The starting design is a 63-residue minibinder that lays two helices and their neighboring loops against its target, a thioesterase domain-containing protein.

Target sequence: MTDDIRLNRVRRFLETLNQARELGLTVEATGDGVLTMCLPYSDRIIGNPDTGVIHGGAITTLMDTTSGSVIICALQDFELCPTLDLRVDYMRPAEPHKPVFARAETYKITRNIIFTRCEAYQEGGETIANCVGTFMRIGKEATPKGYRDLITGGEE

Starting binder sequence: GRISFLDFGLESLRWQLENFGFSKEAIRRIKPLVLDYLKENYSGEEYERLAKKAEEIFKEFLN

Here is the predicted structure of the unmutated complex.
């Protein structure tokens, strides 16, 4: 599967996620089991209006979305993989007025569980947060066909 | 500080069950996987709280 196919599938998937659209999340780069997404800076996500510091929930949502979406970059067929767990270590607040990036990768794929790691950061900056995620595999046949068709572009 | 996903993650799971279009059959398969995961990874009062919250979420979709 090419990076262009991965990119298009992730973009179609993001279009189905209300939170991703509301936050304006974009796909920056894809690879084999690797995904980078961007959370643009906006007034909607400010947690402290005096400093402009971003609400922590927006960064958590970025990391959950990137971690769940990287699975699309790792599997040949599309599978919806519900989140089982996401453990986040926050190290520092994001600098205001800058986008936040998240880079996720799958690091173990088993029959029933996919394991991910994700880092949130800003260009030239230190790590904002690290995240370890686990996602459930319920199989291609349990993924709604309309969803599969939407994401894969009806490739049959 | 560290944030455990489990309150946020169970809300994310709930959203996914509402919005991804899983059949009841698929949700019946998902439930034991979640509960088994909680049992394997959490214990004591934390496990009891999380398992109860998970059961409440699945009840909305299966009954």
């Amino acid at each position: 599967m090419t990076d262009d196919i991965r990119l298009n599938r992730v973009r179609r998937f993001l279009e189905t996620l209300n939170q991703a659209r509301e936050l304006g999340l974009t796909v920056e780069a894809t690879g084999d089991g690797v995904l980078t997404m961007c959370l643009p800076y906006s007034d909607r996500i400010i947690g402290n209006p005096d400093t402009g510091v971003i609400h922590g929930g927006a960064i958590t949502t970025l990391m959950d979305t990137t971690s769940g979406s990287v699975i699309i970059c790792a599997l040949q067929d599309f599978e919806l993989c519900p989140t089982l767990d996401l453990r986040v270590d926050y190290m520092r607040p994001a600098e205001p007025h800058k986008p936040v990036f998240a880079r996720a990768e799958t690091y173990k794929i088993t029959r029933n569980i996919i394991f991910t790691r994700c880092e949130a950061y800003q260009e030239g900056g230190e790590t904002i947060a690290n995240c370890v995620g686990t996602f459930m595999r319920i199989g291609k046949e349990a993924t709604p066909k309309g969803y599969r068709d939407l994401i894969t572009g009806g490739e049959e | 500080g560290r944030i455990s996903f489990l309150d946020f993650g169970l809300e994310s799971l709930r959203w996914q069950l509402e919005n991804f279009g899983f059949s009841k059959e698929a949700i019946r398969r998902i439930k034991p996987l979640v509960l088994d995961y909680l049992k394997e990874n959490y214990s004591g009062e934390e496990y009891e709280r999380l398992a109860k919250k998970a059961e409440e979420i699945f009840k909305e979709f299966l009954n």

The binder's N-terminal loop runs along a target strand, where Arg2 forms a salt bridge with target Asp89 and Ile3 makes a backbone hydrogen bond with target Val88. From the first helix, Ser12 and Gln16 hydrogen bond to target Asp64 and Thr83, respectively. In the following loop, Phe20 and Phe22 rest on a nonpolar surface around target Leu80. The second helix brings Ile30 and Leu33 against target Met136, and Tyr37 against target Leu84 and Asp85.

All structures and outcomes here are computed predictions about the interface, not measurements.

## Mutant 1: I30V

I30V, in the second helix, scores below the starting design. Binder Ile30 lies against target Met136 and Ile138, and with valine the model finds no reliable placement for the binder. Valine is one carbon smaller and may underfill this nonpolar spot. The starting design remains the current lead.

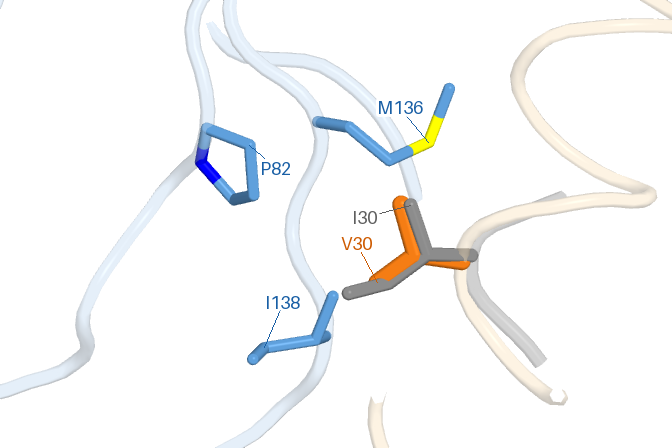
I30V near target Pro82, Met136 and Ile138, with the old side chain gray, the new one orange and target residues blue. Each close-up shows one of several predicted models, with close polar atoms joined by dashes; the description keeps to bonds found in a majority of the models.

## Mutant 2: L13Y

The calculation disfavors L13Y. Binder Leu13, in the first helix, only grazes target Pro82 and Thr83. Tyrosine's larger ring may not fit there, but the modelled complex is too uncertain to show this, and leucine stays.

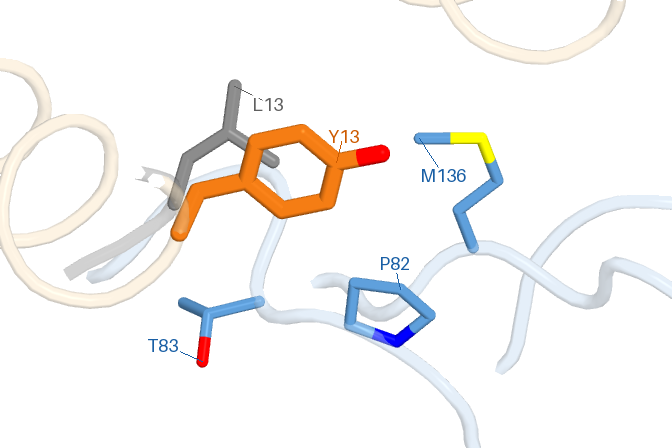
L13Y beside target Pro82, Thr83 and Met136.

## Mutant 3: I30Y

With I30Y, the design is less likely to bind, by the model. Isoleucine's contacts with target Met136 and Ile138 give way to an unreliable bound arrangement. Since both a smaller and a larger residue lose, this position probably needs a close match in shape.

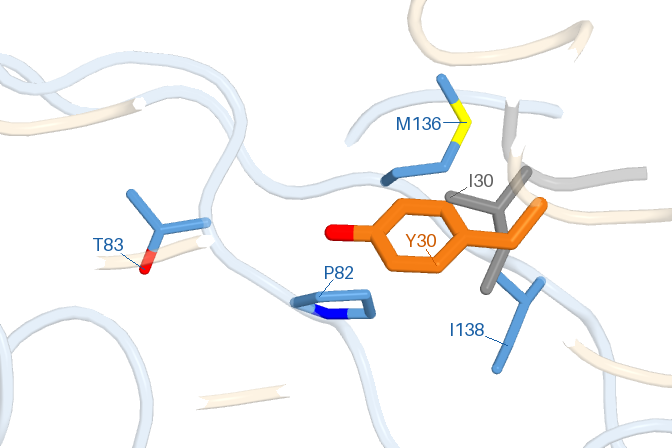
I30Y with target Pro82, Thr83, Met136 and Ile138.

## Mutant 4: F22Y

F22Y scores about level with the current lead. From the loop between the helices, either ring touches target Leu80, Pro82, Ile138 and Pro144. The added hydroxyl gains no hydrogen bond to the target, suggesting that the ring does the work. Phe22 is kept.

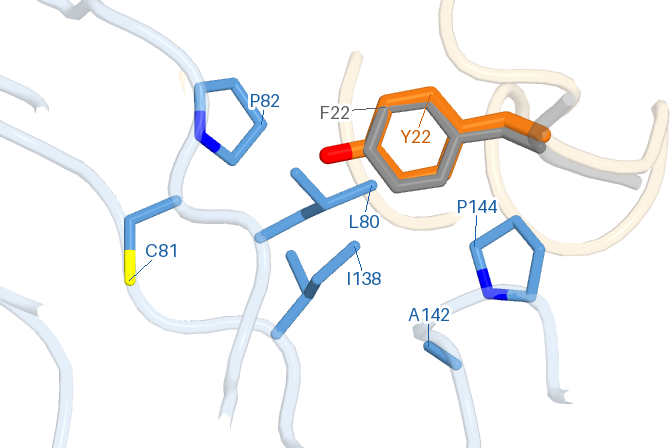
F22Y among target Leu80, Cys81, Pro82, Ile138, Ala142 and Pro144.

## Mutant 5: R2V

R2V is predicted to diminish binding. Binder Arg2 lies along target Asp89 and pairs with its negative charge, which a short, neutral valine cannot do. Losing the salt bridge is a plausible cause, although the mutant cannot be positioned with confidence.

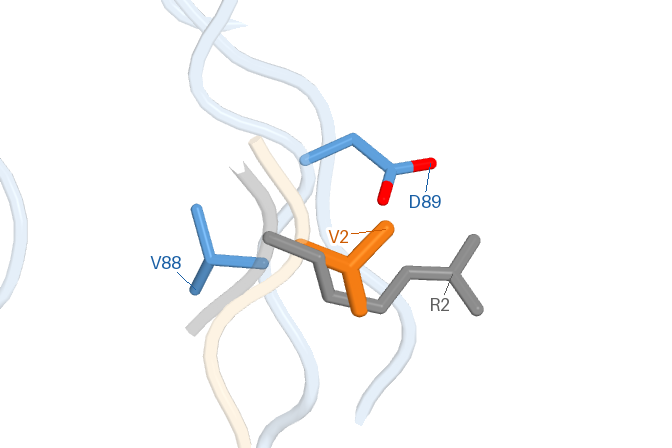
R2V next to target Val88 and Asp89.

## Mutant 6: L33F

L33F, in the second helix, is favored by the calculation. Leucine touches only target Met136, whereas phenylalanine also reaches target Leu84, Asn112 and Ile113. Nearby, binder Ile30 gains contact with target Pro82. The broad ring seems to cover this mostly nonpolar patch more fully, and the mutant becomes the current lead.

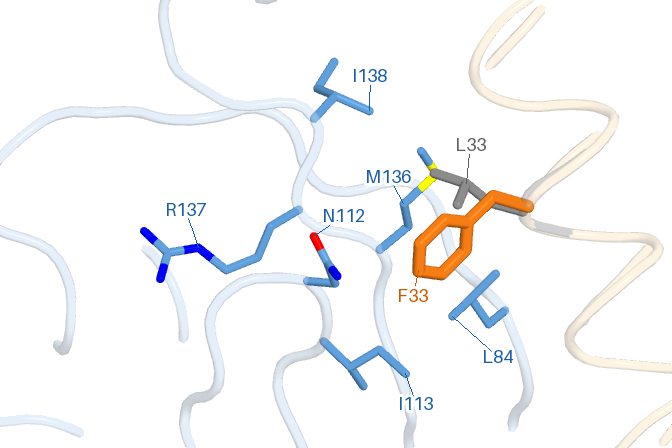
L33F with target Leu84, Asn112, Ile113, Met136, Arg137 and Ile138.

## Mutant 7: F20M

F20M scores below the current lead. Binder Phe20 sits among target Phe13, Leu17, Leu80 and Tyr147, while methionine retains only Phe13 and Leu80. A thin, flexible chain probably fills this partly aromatic site less well than a flat ring.

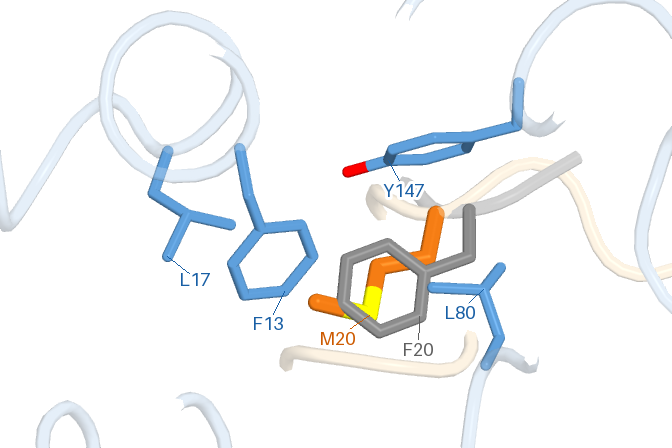
F20M among target Phe13, Leu17, Leu80 and Tyr147.

## Mutant 8: A26V

A26V is predicted to boost binding greatly. In the second helix, alanine scarcely reaches target Ala142, and valine's two extra methyl groups close the gap. Elsewhere, binder Phe8 and Ser12 gain packing against target Val88 and Thr83, while binder Phe20 and Ile30 lose target Leu17 and Ile138, respectively. The benefit may therefore combine a better local fit with a shift in how the binder sits. The current lead is now L33F+A26V.

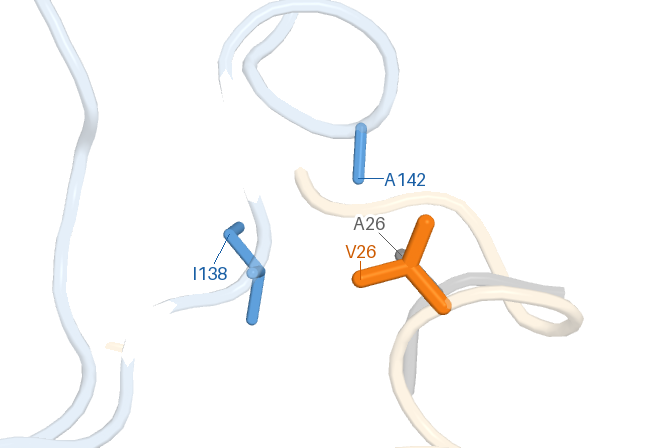
A26V beside target Ile138 and Ala142.

## Mutant 9: F20L

The calculation strongly disfavors F20L. Leucine keeps target Leu80 and Tyr147 but loses target Phe13, and new packing between binder Arg29 and target Ile138 does not compensate. Methionine and leucine each give up an aromatic neighbor, which suggests that a ring is needed to span both.

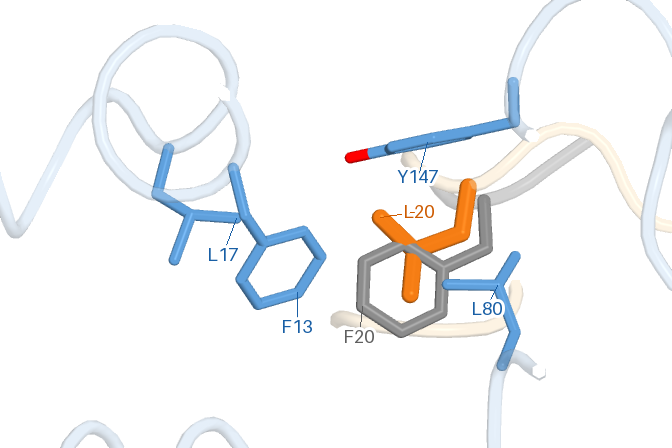
F20L with target Phe13, Leu17, Leu80 and Tyr147.

## Mutant 10: I30M

I30M scores far below the current lead. Methionine keeps isoleucine's contacts with target Pro82 and Met136 and adds target Ile138. Binder Phe20 regains target Leu17, but binder Phe8 loses target Val88. The longer, unbranched chain may nudge the binder into a poorer position: touching more residues need not mean fitting better.

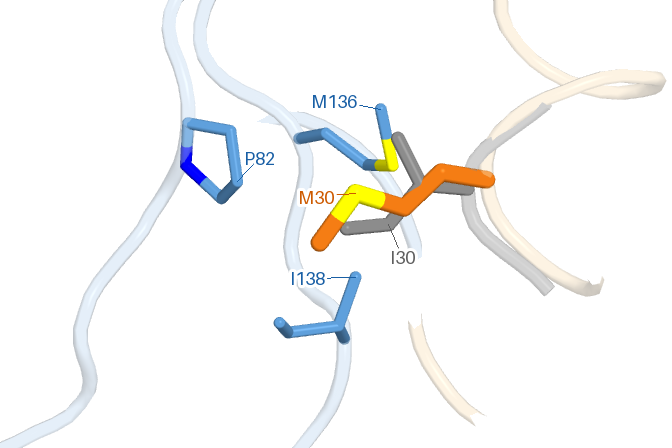
I30M against target Pro82, Met136 and Ile138.

## Mutant 11: Q16L

By the model, Q16L makes the design far less likely to bind. Binder Gln16 rests on target Pro82 and hydrogen bonds to both the backbone and side chain of target Thr83. Leucine's side chain can make neither bond, and no dependable complex emerges. Glutamine probably serves as a polar anchor for the first helix.

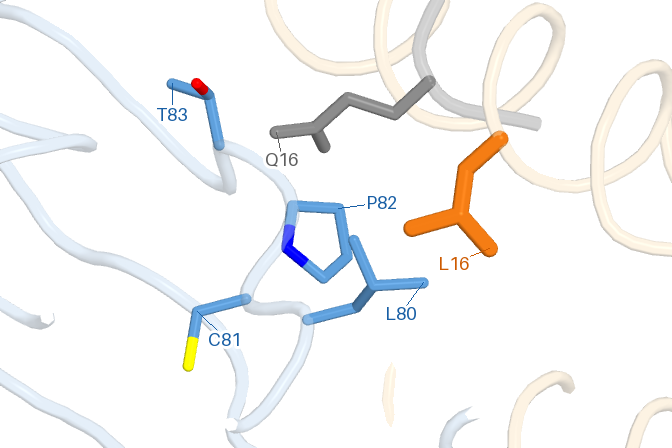
Q16L near target Leu80, Cys81, Pro82 and Thr83.

## Mutant 12: N41W

N41W, at the end of the second helix, is disfavored by the calculation. Like asparagine, tryptophan merely brushes target Arg87, so its bulk adds no firm contact. Binder Phe20 and Ile30 recover target Leu17 and Ile138, while binder Phe8 loses target Val88. The local contacts do not explain the drop.

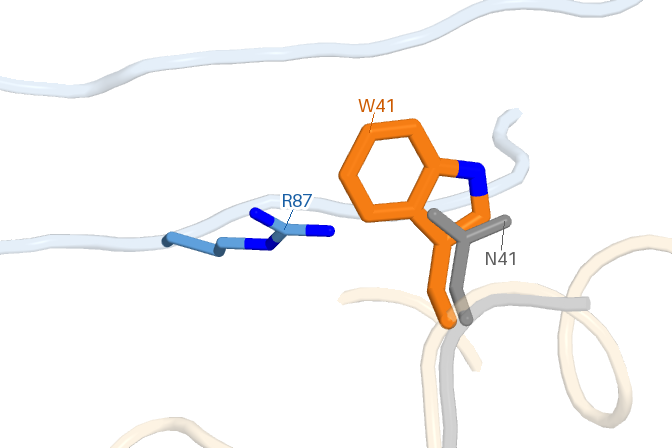
N41W beside target Arg87.

## Mutant 13: W15Q

The model predicts that W15Q diminishes binding. In the first helix, Trp15 leans on target Leu17, whereas glutamine makes no lasting contact with the target. Binder Phe20 picks up that leucine and binder Ile30 regains target Ile138, but these apparently cannot replace tryptophan's large nonpolar face.

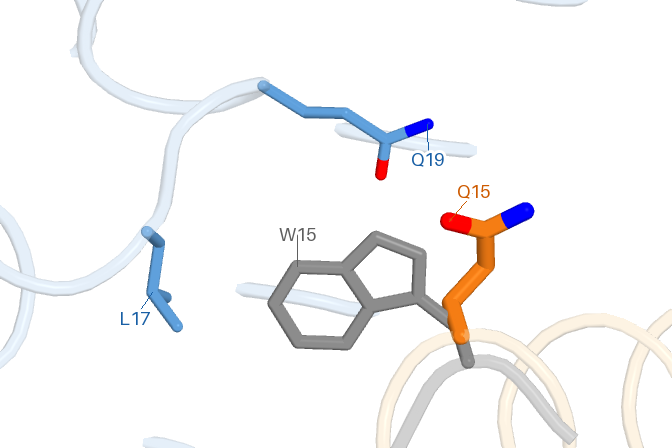
W15Q with target Leu17 and Gln19.

## Mutant 14: S4R

S4R scores above the current lead. Ser4, in the binder's N-terminal loop, has no stable partner on the target, but arginine reaches target Asp89, lying against it and forming a salt bridge. Binder Leu13 also settles onto target Pro82, and binder Gln16 adds a hydrogen bond to the backbone of target Cys81. The charge pair is a likely contributor, and L33F+A26V+S4R becomes the current lead.

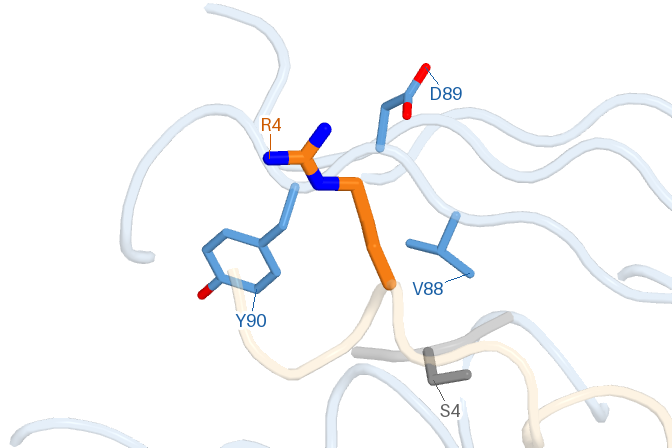
S4R alongside target Val88, Asp89 and Tyr90.

## Mutant 15: F33E

F33E leaves predicted binding about unchanged. Glutamate keeps target Met136 but gives up the ring's contacts with target Leu84, Asn112 and Ile113. The contacts do not explain this tolerance, and it cautions against crediting the earlier L33F gain to nonpolar coverage alone. Phe33 stays in the current lead.

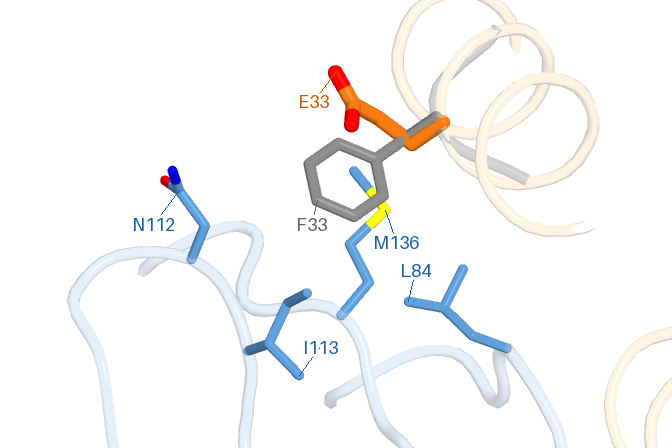
F33E near target Leu84, Asn112, Ile113 and Met136.

## Mutant 16: I30M

I30M, now tried with binder Arg4 present, is strongly disfavored by the calculation. As before, methionine adds target Ile138 to Pro82 and Met136, binder Phe20 regains target Leu17, and binder Phe8 loses target Val88. Binder Leu13 also leaves target Pro82, and binder Gln16 loses its bond to target Cys81. The pattern suggests that a mismatch on the second helix can disturb the first.

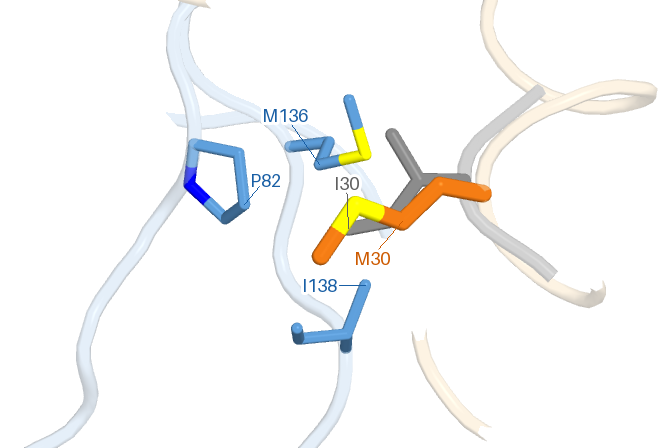
I30M with target Pro82, Met136 and Ile138.

## The resulting design

The best design overall is L33F+A26V+S4R, which scores far above the starting design and has a confidently predicted interface.

Final binder sequence: GRIRFLDFGLESLRWQLENFGFSKEVIRRIKPFVLDYLKENYSGEEYERLAKKAEEIFKEFLN

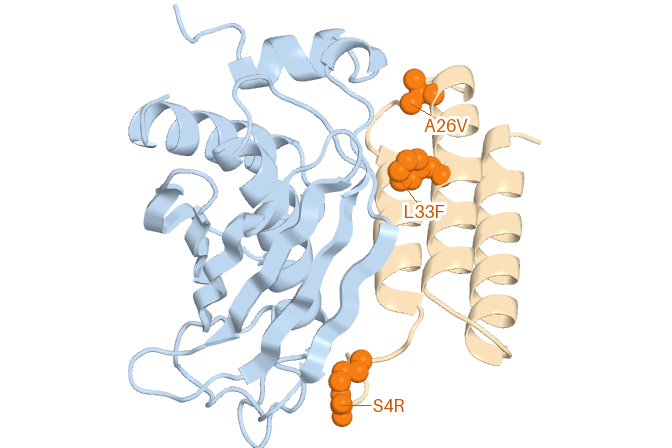
The whole final complex, with the target pale blue, the binder pale orange and the side chains of L33F+A26V+S4R as orange spheres.

## What the target wants from a binder

The predictions favor closely fitted nonpolar side chains over the target surface formed by Leu80, Pro82, Met136, Ile138 and Ala142. On the binder, valine at position 26 gives the largest gain, and isoleucine at 30 is preferred to valine, tyrosine and methionine. Aromatic rings suit the binder positions nearby: tryptophan at 15, phenylalanine at 20, and either phenylalanine or tyrosine at 22. Position 33 is less clear-cut, since phenylalanine scores above leucine, yet glutamate does about as well as phenylalanine in a later design.

The calculation also favors polar partners along the target's stretch from Cys81 to Asp89. Binder Gln16 bonds to target Cys81 and Thr83, and an arginine in the N-terminal loop pairs with target Asp89, a role held by Arg2 at the start and Arg4 at the end. Binder Phe8, Ser12, Tyr37 and Tyr42 also carry part of the modelled interface, though no mutant tests them.

The predictions argue against replacing binder Gln16 with a nonpolar residue, removing the rings at 15 or 20, reshaping Ile30, or leaving target Asp89 without a positive partner. They also disfavor the bulky aromatics tried at binder positions 13 and 41, so a light contact does not always mean that a larger side chain will help.